The target was the HD domain-containing protein from Acidaminococcus.

Target sequence: MDKLVLAYEVAKKFHEGQKDRAGKPYINHVKFVSDQVLPLGEEYALVGMLHDTLEDTAMDRGTLEQLFGKTVADAVALLTHDKKVPYLDYVRQIKESGNPYAIAVKKADLRNNMDLTRLPEVTEKDRERVEKYRKAYGILSEA

Starting nanobody, numbered sequentially along the chain: QVQLQESGGGLVQPGGSLRLSCAASGTDSSWDLAGWYRQAPGKERELVASIFRTVYPAYAESVEGRFTISRDNVKNTLYLQMNSLKPEDTAMYYCRDKTSRSWGQGTQVTVSS

In silico complex, binder last:
């Protein structure tokens, strides 16, 4: 089985029943992120497909590493937000890691999350969240 | 919730073979991603092998080439074929449904020189 096909099927199964902020199946979000980074290479697309599995599902790091290798598992771990860490500090940690997979995937993730046109109704809370995401994108874009 | 029951453990000489089985029951469990773990005395439980559905096995480096994970969806059973066993393989072996995070009760494997 092609590793990207496996990653999609694993992500679809583990995100089963989850919805994004627009009310659509969460698998659509992770596939979109994966598709955005696919031109950079297969391992980028694998990280994009799996980037929320450690944060939002029953998946564990040992299993990711066994199925997809250390490069993918390390990048997904960097993308996993420990809620004890303030969000922008977590984003700074990704930037300072120098991990090209985690940085590229987080930028794609942020671009998708900043798209207010996806929401059926935009609240003040949504606008505040997008402002935070714009700051995060700036951090990842620094030289 | 899935119920998992391991069997097939025992005492074996170095170089020998065992086949572990893990029978799943409890109806609508998906257990699409399943695996075998082991825990030796005084050590942490470690992942030995994983399989997605029936077609994509993966292994810890320490057992690759010696162990084979497989799955029979008709019998709803996960297997671990263990060949060329070493004393270092002595452990309690557990199966797990990684989708639901369910564990079995374990089966002891002892490789005695």
């Amino acid at each position: 089985m092609d590793k990207l096909v496996l990653a999609y099927e694993v992500a679809k199964k583990f995100h089963e029943g989850q919805k994004d902020r627009a009310g659509k199946p969460y698998i659509n979000h992770v596939k979109f992120v994966s598709d955005q980074v696919l031109p950079l290479g297969e391992e980028y697309a694998l990280v994009g497909m799996l980037h929320d599995t450690l944060e939002d599902t029953a998946m564990d790091r040992g299993t990711l590493e066994q199925l997809f290798g250390k490069t993918v598992a390390d990048a997904v771990a960097l993308l996993t937000h420990d809620k004890k860490v303030p969000y922008l500090d977590y984003v700074r940690q990704i930037k300072e890691s120098g991990n090209p997979y985690a940085i590229a995937v987080k930028k794609a993730d942020l671009r998708n999350n900043m798209d207010l046109t996806r929401l059926p109704e935009v609240t003040e809370k949504d606008r505040e969240r997008v402002e935070k995401y714009r700051k995060a994108y700036g951090i990842l874009s620094e030289a | 919730q899935v119920q998992l029951q391991e069997s097939g453990g025992g005492l074996v000489q170095p170089g020998g073979s065992l086949r572990l089985s893990c029978a799943a029951s409890g109806t609508d469990s998906s257990w699409d991603l399943a695996g075998w773990y082991r825990q030796a005395p005084g050590k942490e439980r470690e992942l030995v092998a994983s399989i997605f559905r029936t077609v994509y096995p993966a292994y810890a480096e320490s057992v690759e080439g010696r162990f084979t994970i497989s799955r029979d969806n008709v019998k709803n059973t996960l297997y671990l074929q263990m060949n060329s066993l070493k004393p270092e393989d002595t452990a309690m072996y557990y199966c797990r449904d990684k989708t639901s995070r369910s564990w079995g009760q374990g089966t002891q494997v002892t490789v005695s020189s």

All structures and binding effects described here were predicted by a model, and none is an experimental finding.

## Variant 1: K98W

The starting nanobody, which served as the first template, was altered by K98W in CDR3. It had no reliable pose on the target, so K98 had no known partners. Its predicted grip was loosened by the substitution. The variant could not be placed reliably either, leaving no contacts to explain the drop.

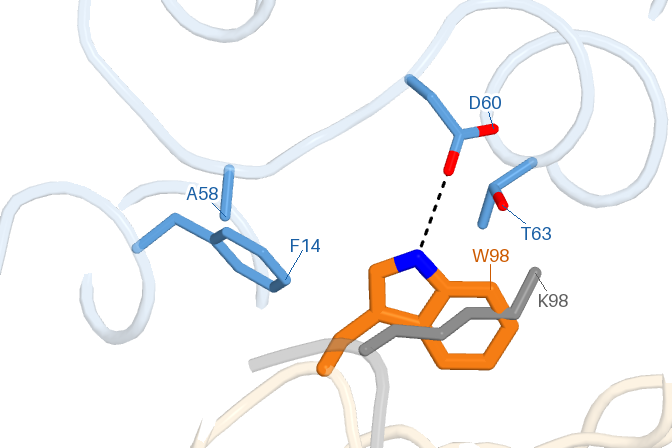
K98W is shown with the old side chain in gray, the new one in orange and target residues F14, A58, D60 and T63 in blue. In every panel, a dashed line is a polar contact in that particular model; a bond that most other predictions lack is treated as absent in the text.

## Variant 2: L33Y

L33Y replaced a CDR1 leucine, whose contacts were likewise unknown, with a larger aromatic residue. It appeared to impair predicted binding. The pose remained uncertain, so a poor fit for the ring or its hydroxyl was only a guess.

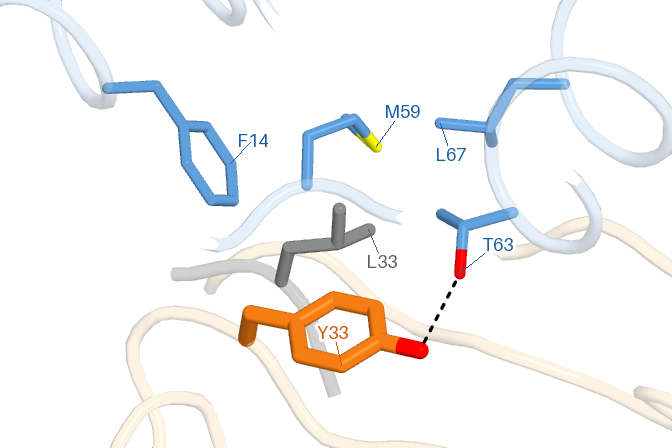
L33Y is shown with target residues F14, M59, T63 and L67.

## Variant 3: T99M

T99M lengthened a small, polar CDR3 residue that had no defined partners. Carrying it, the binder was predicted to attach more firmly, and this variant became the template.

A credible pose emerged, with M99 resting against target K13 and F14. The flexible, nonpolar methionine probably reached the phenyl ring and the lysine's hydrocarbon stem better than threonine could.

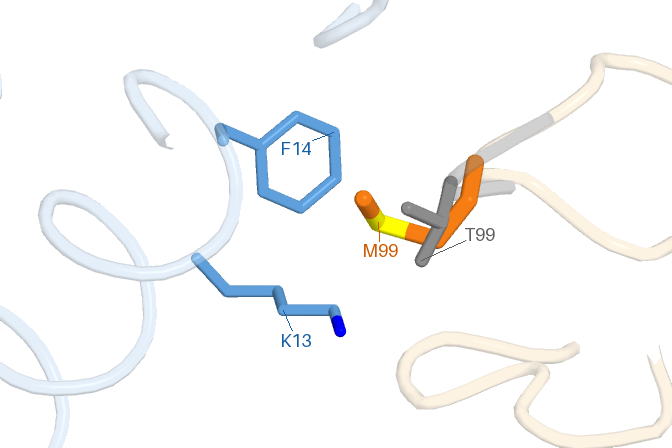
T99M is shown with target residues K13 and F14.

## Variant 4: Y56W

Next came Y56W in CDR2, where the tyrosine lay against target M1 and L6. The result was a tighter predicted binder than the template, and the substitution was kept alongside T99M.

W56 retained the contact with L6 and touched V5 in place of M1. Its broader ring system likely covered these hydrophobic helix residues more fully.

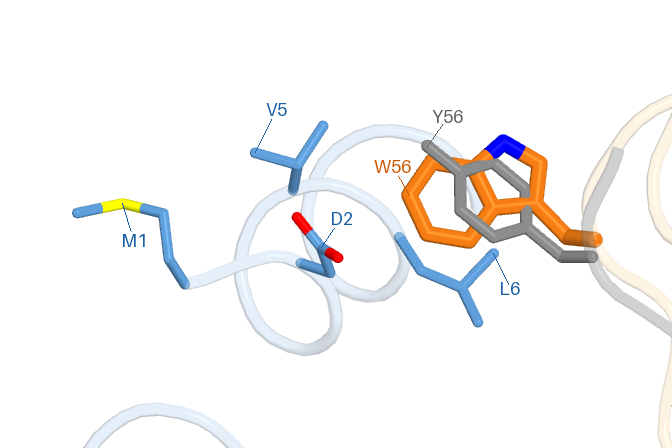
Y56W is shown with target residues M1, D2, V5 and L6.

## Variant 5: K98G

K98G removed a CDR3 side chain that, in the template's pose, leaned on target T63 and hydrogen-bonded to it. The modelled grip stayed about as it was, and the template was retained.

G98 only grazed target F14 and A58. Elsewhere, binder L47 gained contact with target T63, and binder R96 formed a salt bridge with target D60. Against that, binder S30 lost its hydrogen bond to target K13, and binder L33 lost touch with target L67. The gains and losses may have roughly cancelled.

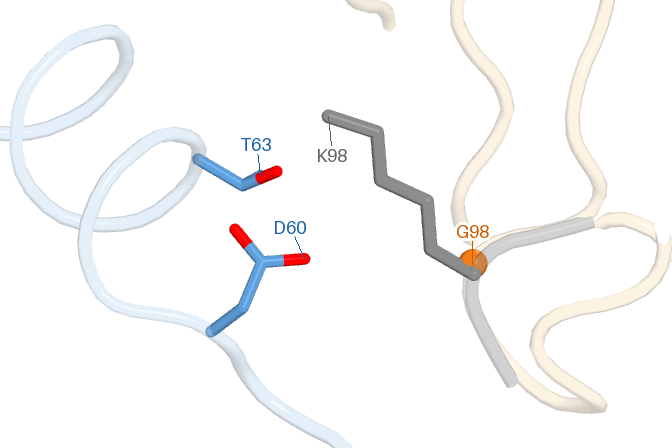
K98G is shown with target residues D60 and T63.

## Variant 6: R101L

R101L changed a CDR3 arginine that lay against target A58 and hydrogen-bonded to its backbone. It appeared to have little effect on predicted binding and was not carried forward.

Leucine still touched target A58, but the hydrogen bond was gone, and binder L33 lost contact with target M59 and T63. The contacts did not explain why this cost so little, though the result suggested that neither the charge nor that bond was essential.

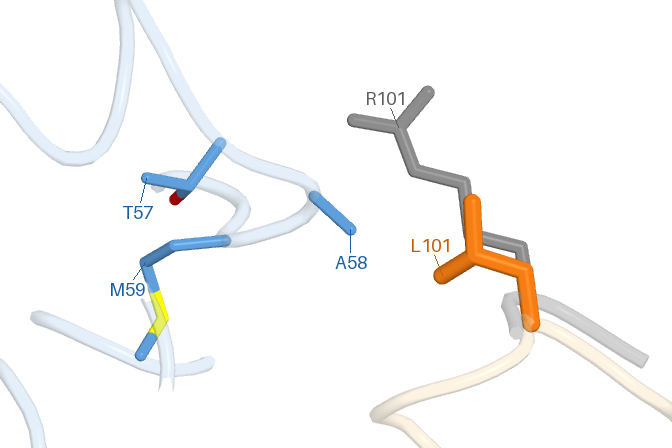
R101L is shown with target residues T57, A58 and M59.

## Variant 7: L33G

L33G removed the CDR1 side chain that sat among target F14, M59, T63 and L67. With it, the binder was expected to attach far less firmly.

The model no longer found a dependable pose. Glycine presumably left this mostly hydrophobic patch uncovered, and it may also have made the loop more flexible.

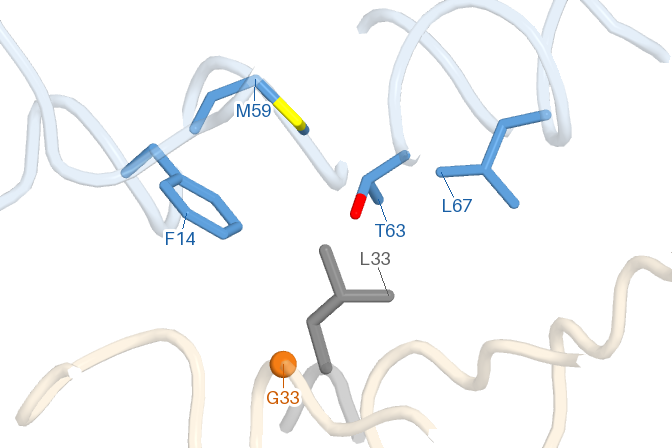
L33G is shown with target residues F14, M59, T63 and L67.

## Variant 8: F52K

The substitution evaluated here was F52K, at a CDR2 phenylalanine that pressed against L6, E9 and V10 on a target helix. The outcome was a much looser predicted binder than the template, with no trustworthy pose.

Lysine might in principle have paired with E9, but it also put a charge beside L6 and V10. Losing the ring's nonpolar surface probably outweighed any attraction to the glutamate.

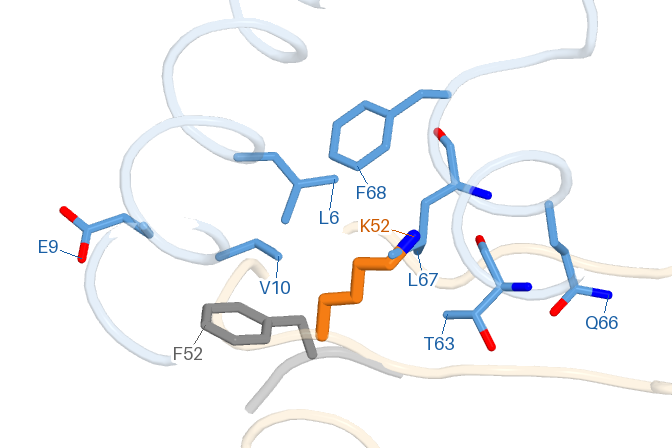
F52K, laid onto the template's pose, is shown with target residues L6, E9, V10, T63, Q66, L67 and F68.

## Variant 9: L33N

L33N put a polar residue of similar size in place of the leucine touching target F14, M59, T63 and L67. The predicted grip was greatly loosened, and the binder could not be positioned with confidence.

An amide is costly to bury without hydrogen-bonding partners. Taken with the glycine and tyrosine results, this suggested that the site preferred a medium-sized aliphatic side chain.

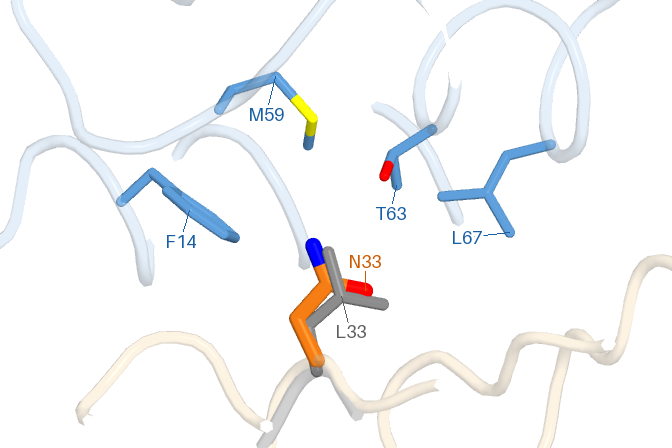
L33N is shown with target residues F14, M59, T63 and L67.

## Variant 10: A58Q

A58Q enlarged the binder's own A58, a CDR2 residue nestled against target Q66 and L67. It appeared to impair predicted binding severely, and no convincing pose remained.

Alanine's methyl group lets two surfaces approach closely. The longer, polar glutamine most likely had too little room against this helix.

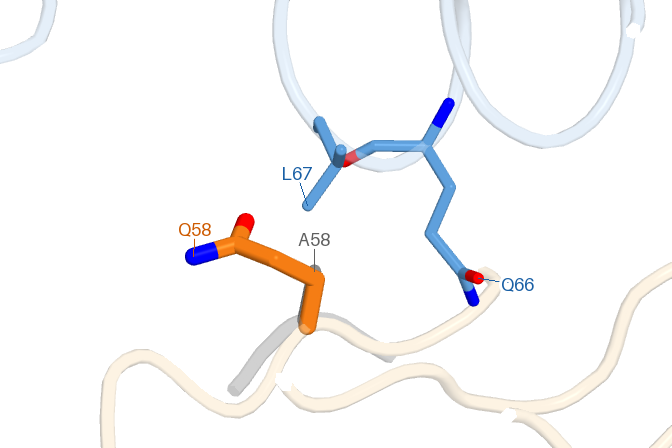
Binder A58Q is shown with target residues Q66 and L67.

## Variant 11: M99D

M99D placed a short, acidic residue where the CDR3 methionine contacted target K13 and F14. Carrying it, the binder was predicted to attach much less firmly, and its pose became uncertain.

The neighboring lysine did not rescue the aspartate. As with the original threonine, the side chain was probably too short and polar to cover F14 and the stem of K13.

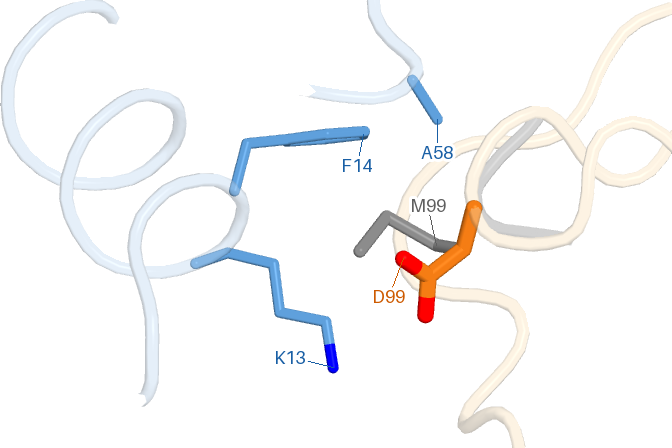
M99D is shown with target residues K13, F14 and A58.

## Variant 12: F52L

F52L was then evaluated, keeping a hydrophobic residue at the position facing target L6, E9 and V10. It gave a far looser predicted binder than the template, without a well-defined pose.

Since both lysine and leucine fared badly, hydrophobicity alone seemed insufficient. The size and flat shape of the phenyl ring probably mattered too.

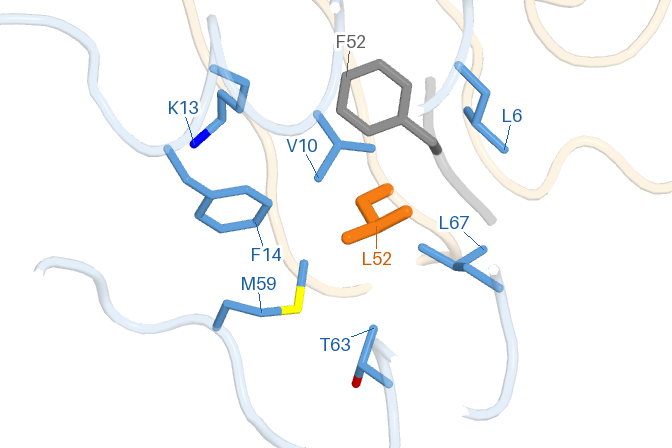
F52L is shown with target residues L6, V10, K13, F14, M59, T63 and L67.

## Variant 13: W56R

The binder was altered by W56R, replacing the CDR2 tryptophan that covered target V5 and L6. Its computed grip was sharply weakened, and the model could not settle on a placement.

Arginine is large and has a flat tip, but that tip is charged and strongly hydrated. It was likely a poor partner for valine and leucine, even with the acidic target D2 nearby.

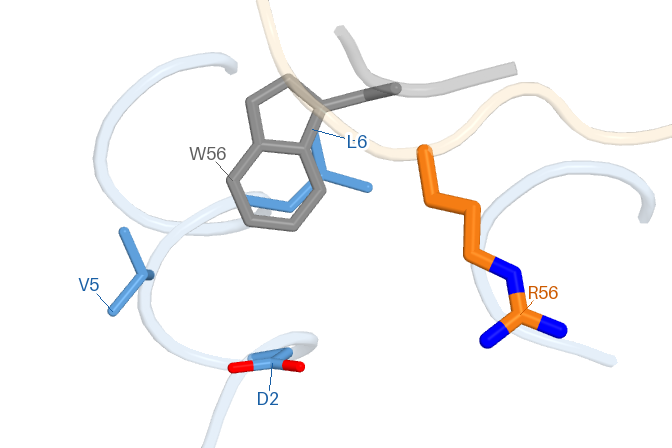
W56R, laid onto the template's pose, is shown with target residues D2, V5 and L6.

## Variant 14: W56L

W56L offered target V5 and L6 a smaller aliphatic side chain in place of the same tryptophan. It appeared to damage predicted binding heavily, again leaving no reliable pose.

Tyrosine had supported a pose and tryptophan had improved on it, whereas arginine and leucine both lost it. The simplest inference was that this site needed a broad aromatic face.

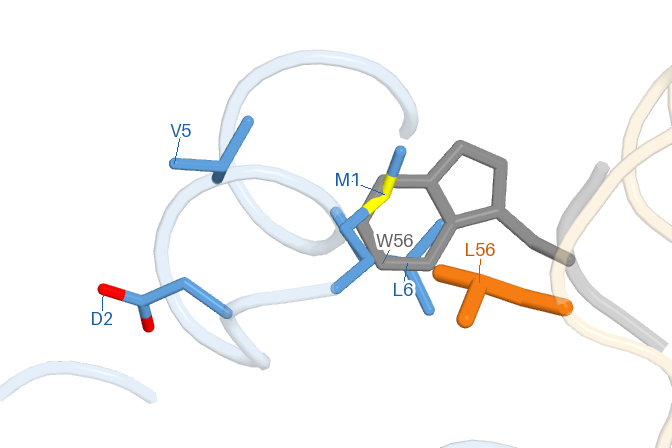
W56L is shown with target residues M1, D2, V5 and L6.

## Variant 15: S30R

S30R changed a CDR1 serine that hydrogen-bonded to target K13. With this substitution, the binder was expected to attach less firmly, so the template stayed unchanged.

R30 made no consistent contact with the target. The hydrogen bond was lost, and repulsion between the arginine and K13 may have added to the cost.

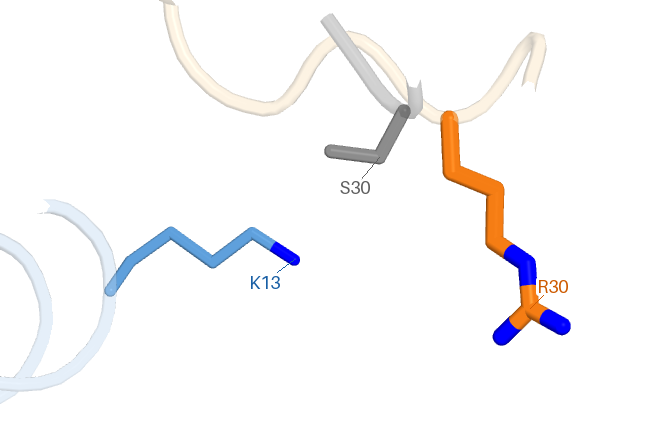
S30R is shown with target residue K13.

## Variant 16: K98Q

K98Q put a neutral amide in place of the CDR3 lysine that touched and hydrogen-bonded to target T63. The result was a much tighter predicted binder, which became the new template.

Q98 kept a hydrogen bond to T63. Binder L47, in the framework, gained contact with target T63 and a backbone hydrogen bond to target Q66, while binder R96 formed a salt bridge with target D60. Binder L33 and W56 lost contact with target M59 and V5, respectively.

Glycine had also allowed that salt bridge, without a net gain, so it was unlikely to be the whole explanation. Glutamine may have done better because it shed lysine's charge and length while still bonding to T63, which glycine's missing side chain could not do and bulky tryptophan was ill suited for.

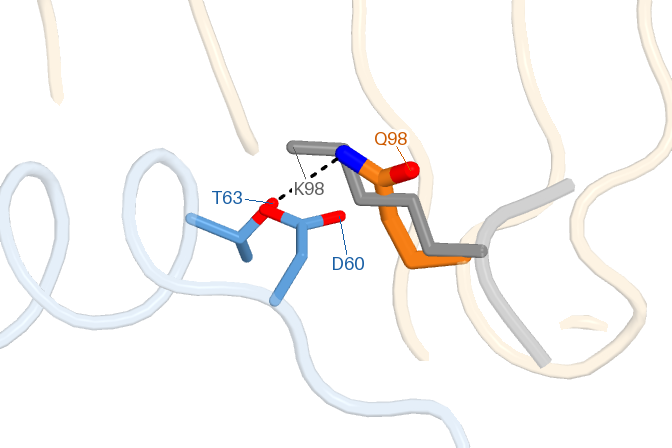
K98Q is shown with target residues D60 and T63.

## The best design and what the target wanted

The best design carried Y56W/K98Q/T99M. It had a confidently modelled interface and was predicted to bind far better than the starting nanobody.

Final sequence: QVQLQESGGGLVQPGGSLRLSCAASGTDSSWDLAGWYRQAPGKERELVASIFRTVWPAYAESVEGRFTISRDNVKNTLYLQMNSLKPEDTAMYYCRDQMSRSWGQGTQVTVSS

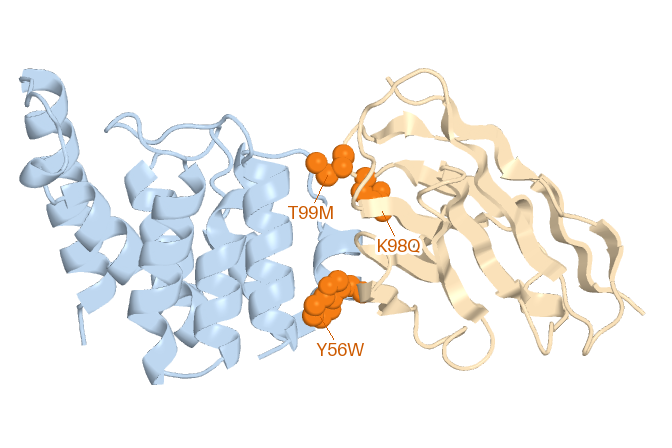
The whole final complex is shown with the target in pale blue, the binder in pale orange and the substituted side chains as orange spheres.

The predictions favored well-fitted nonpolar side chains against two helical stretches of the target. On the first, they called for aromatic rings at binder positions 52 and 56, with phenylalanine over target L6, E9 and V10 and tryptophan over target D2 and L6. Position 99 suited a long, nonpolar methionine against target K13 and F14. Binder L33 spanned both stretches, touching target F14, T63 and L67, while the small binder A58 fitted against target Q66 and L67.

Among the polar contacts, the predictions favored a neutral hydrogen-bonding residue at binder position 98, facing target T63. The final model also had salt bridges from binder R53 to target E9 and from binder R96 to target D60, plus hydrogen bonds from binder L47 and S50 to target Q66, although these binder positions were never varied. Binder R101 bonded to the backbone of target A58 and M59, but had tolerated leucine in the previous template.

The predictions argued against replacing the rings at binder positions 52 and 56 with leucine or a basic residue, making position 33 tiny, polar or bulky, and enlarging position 58. They also disfavored tryptophan at 98, aspartate at 99 and arginine at 30. An opposite charge nearby on the target never made up for giving up a hydrophobic contact.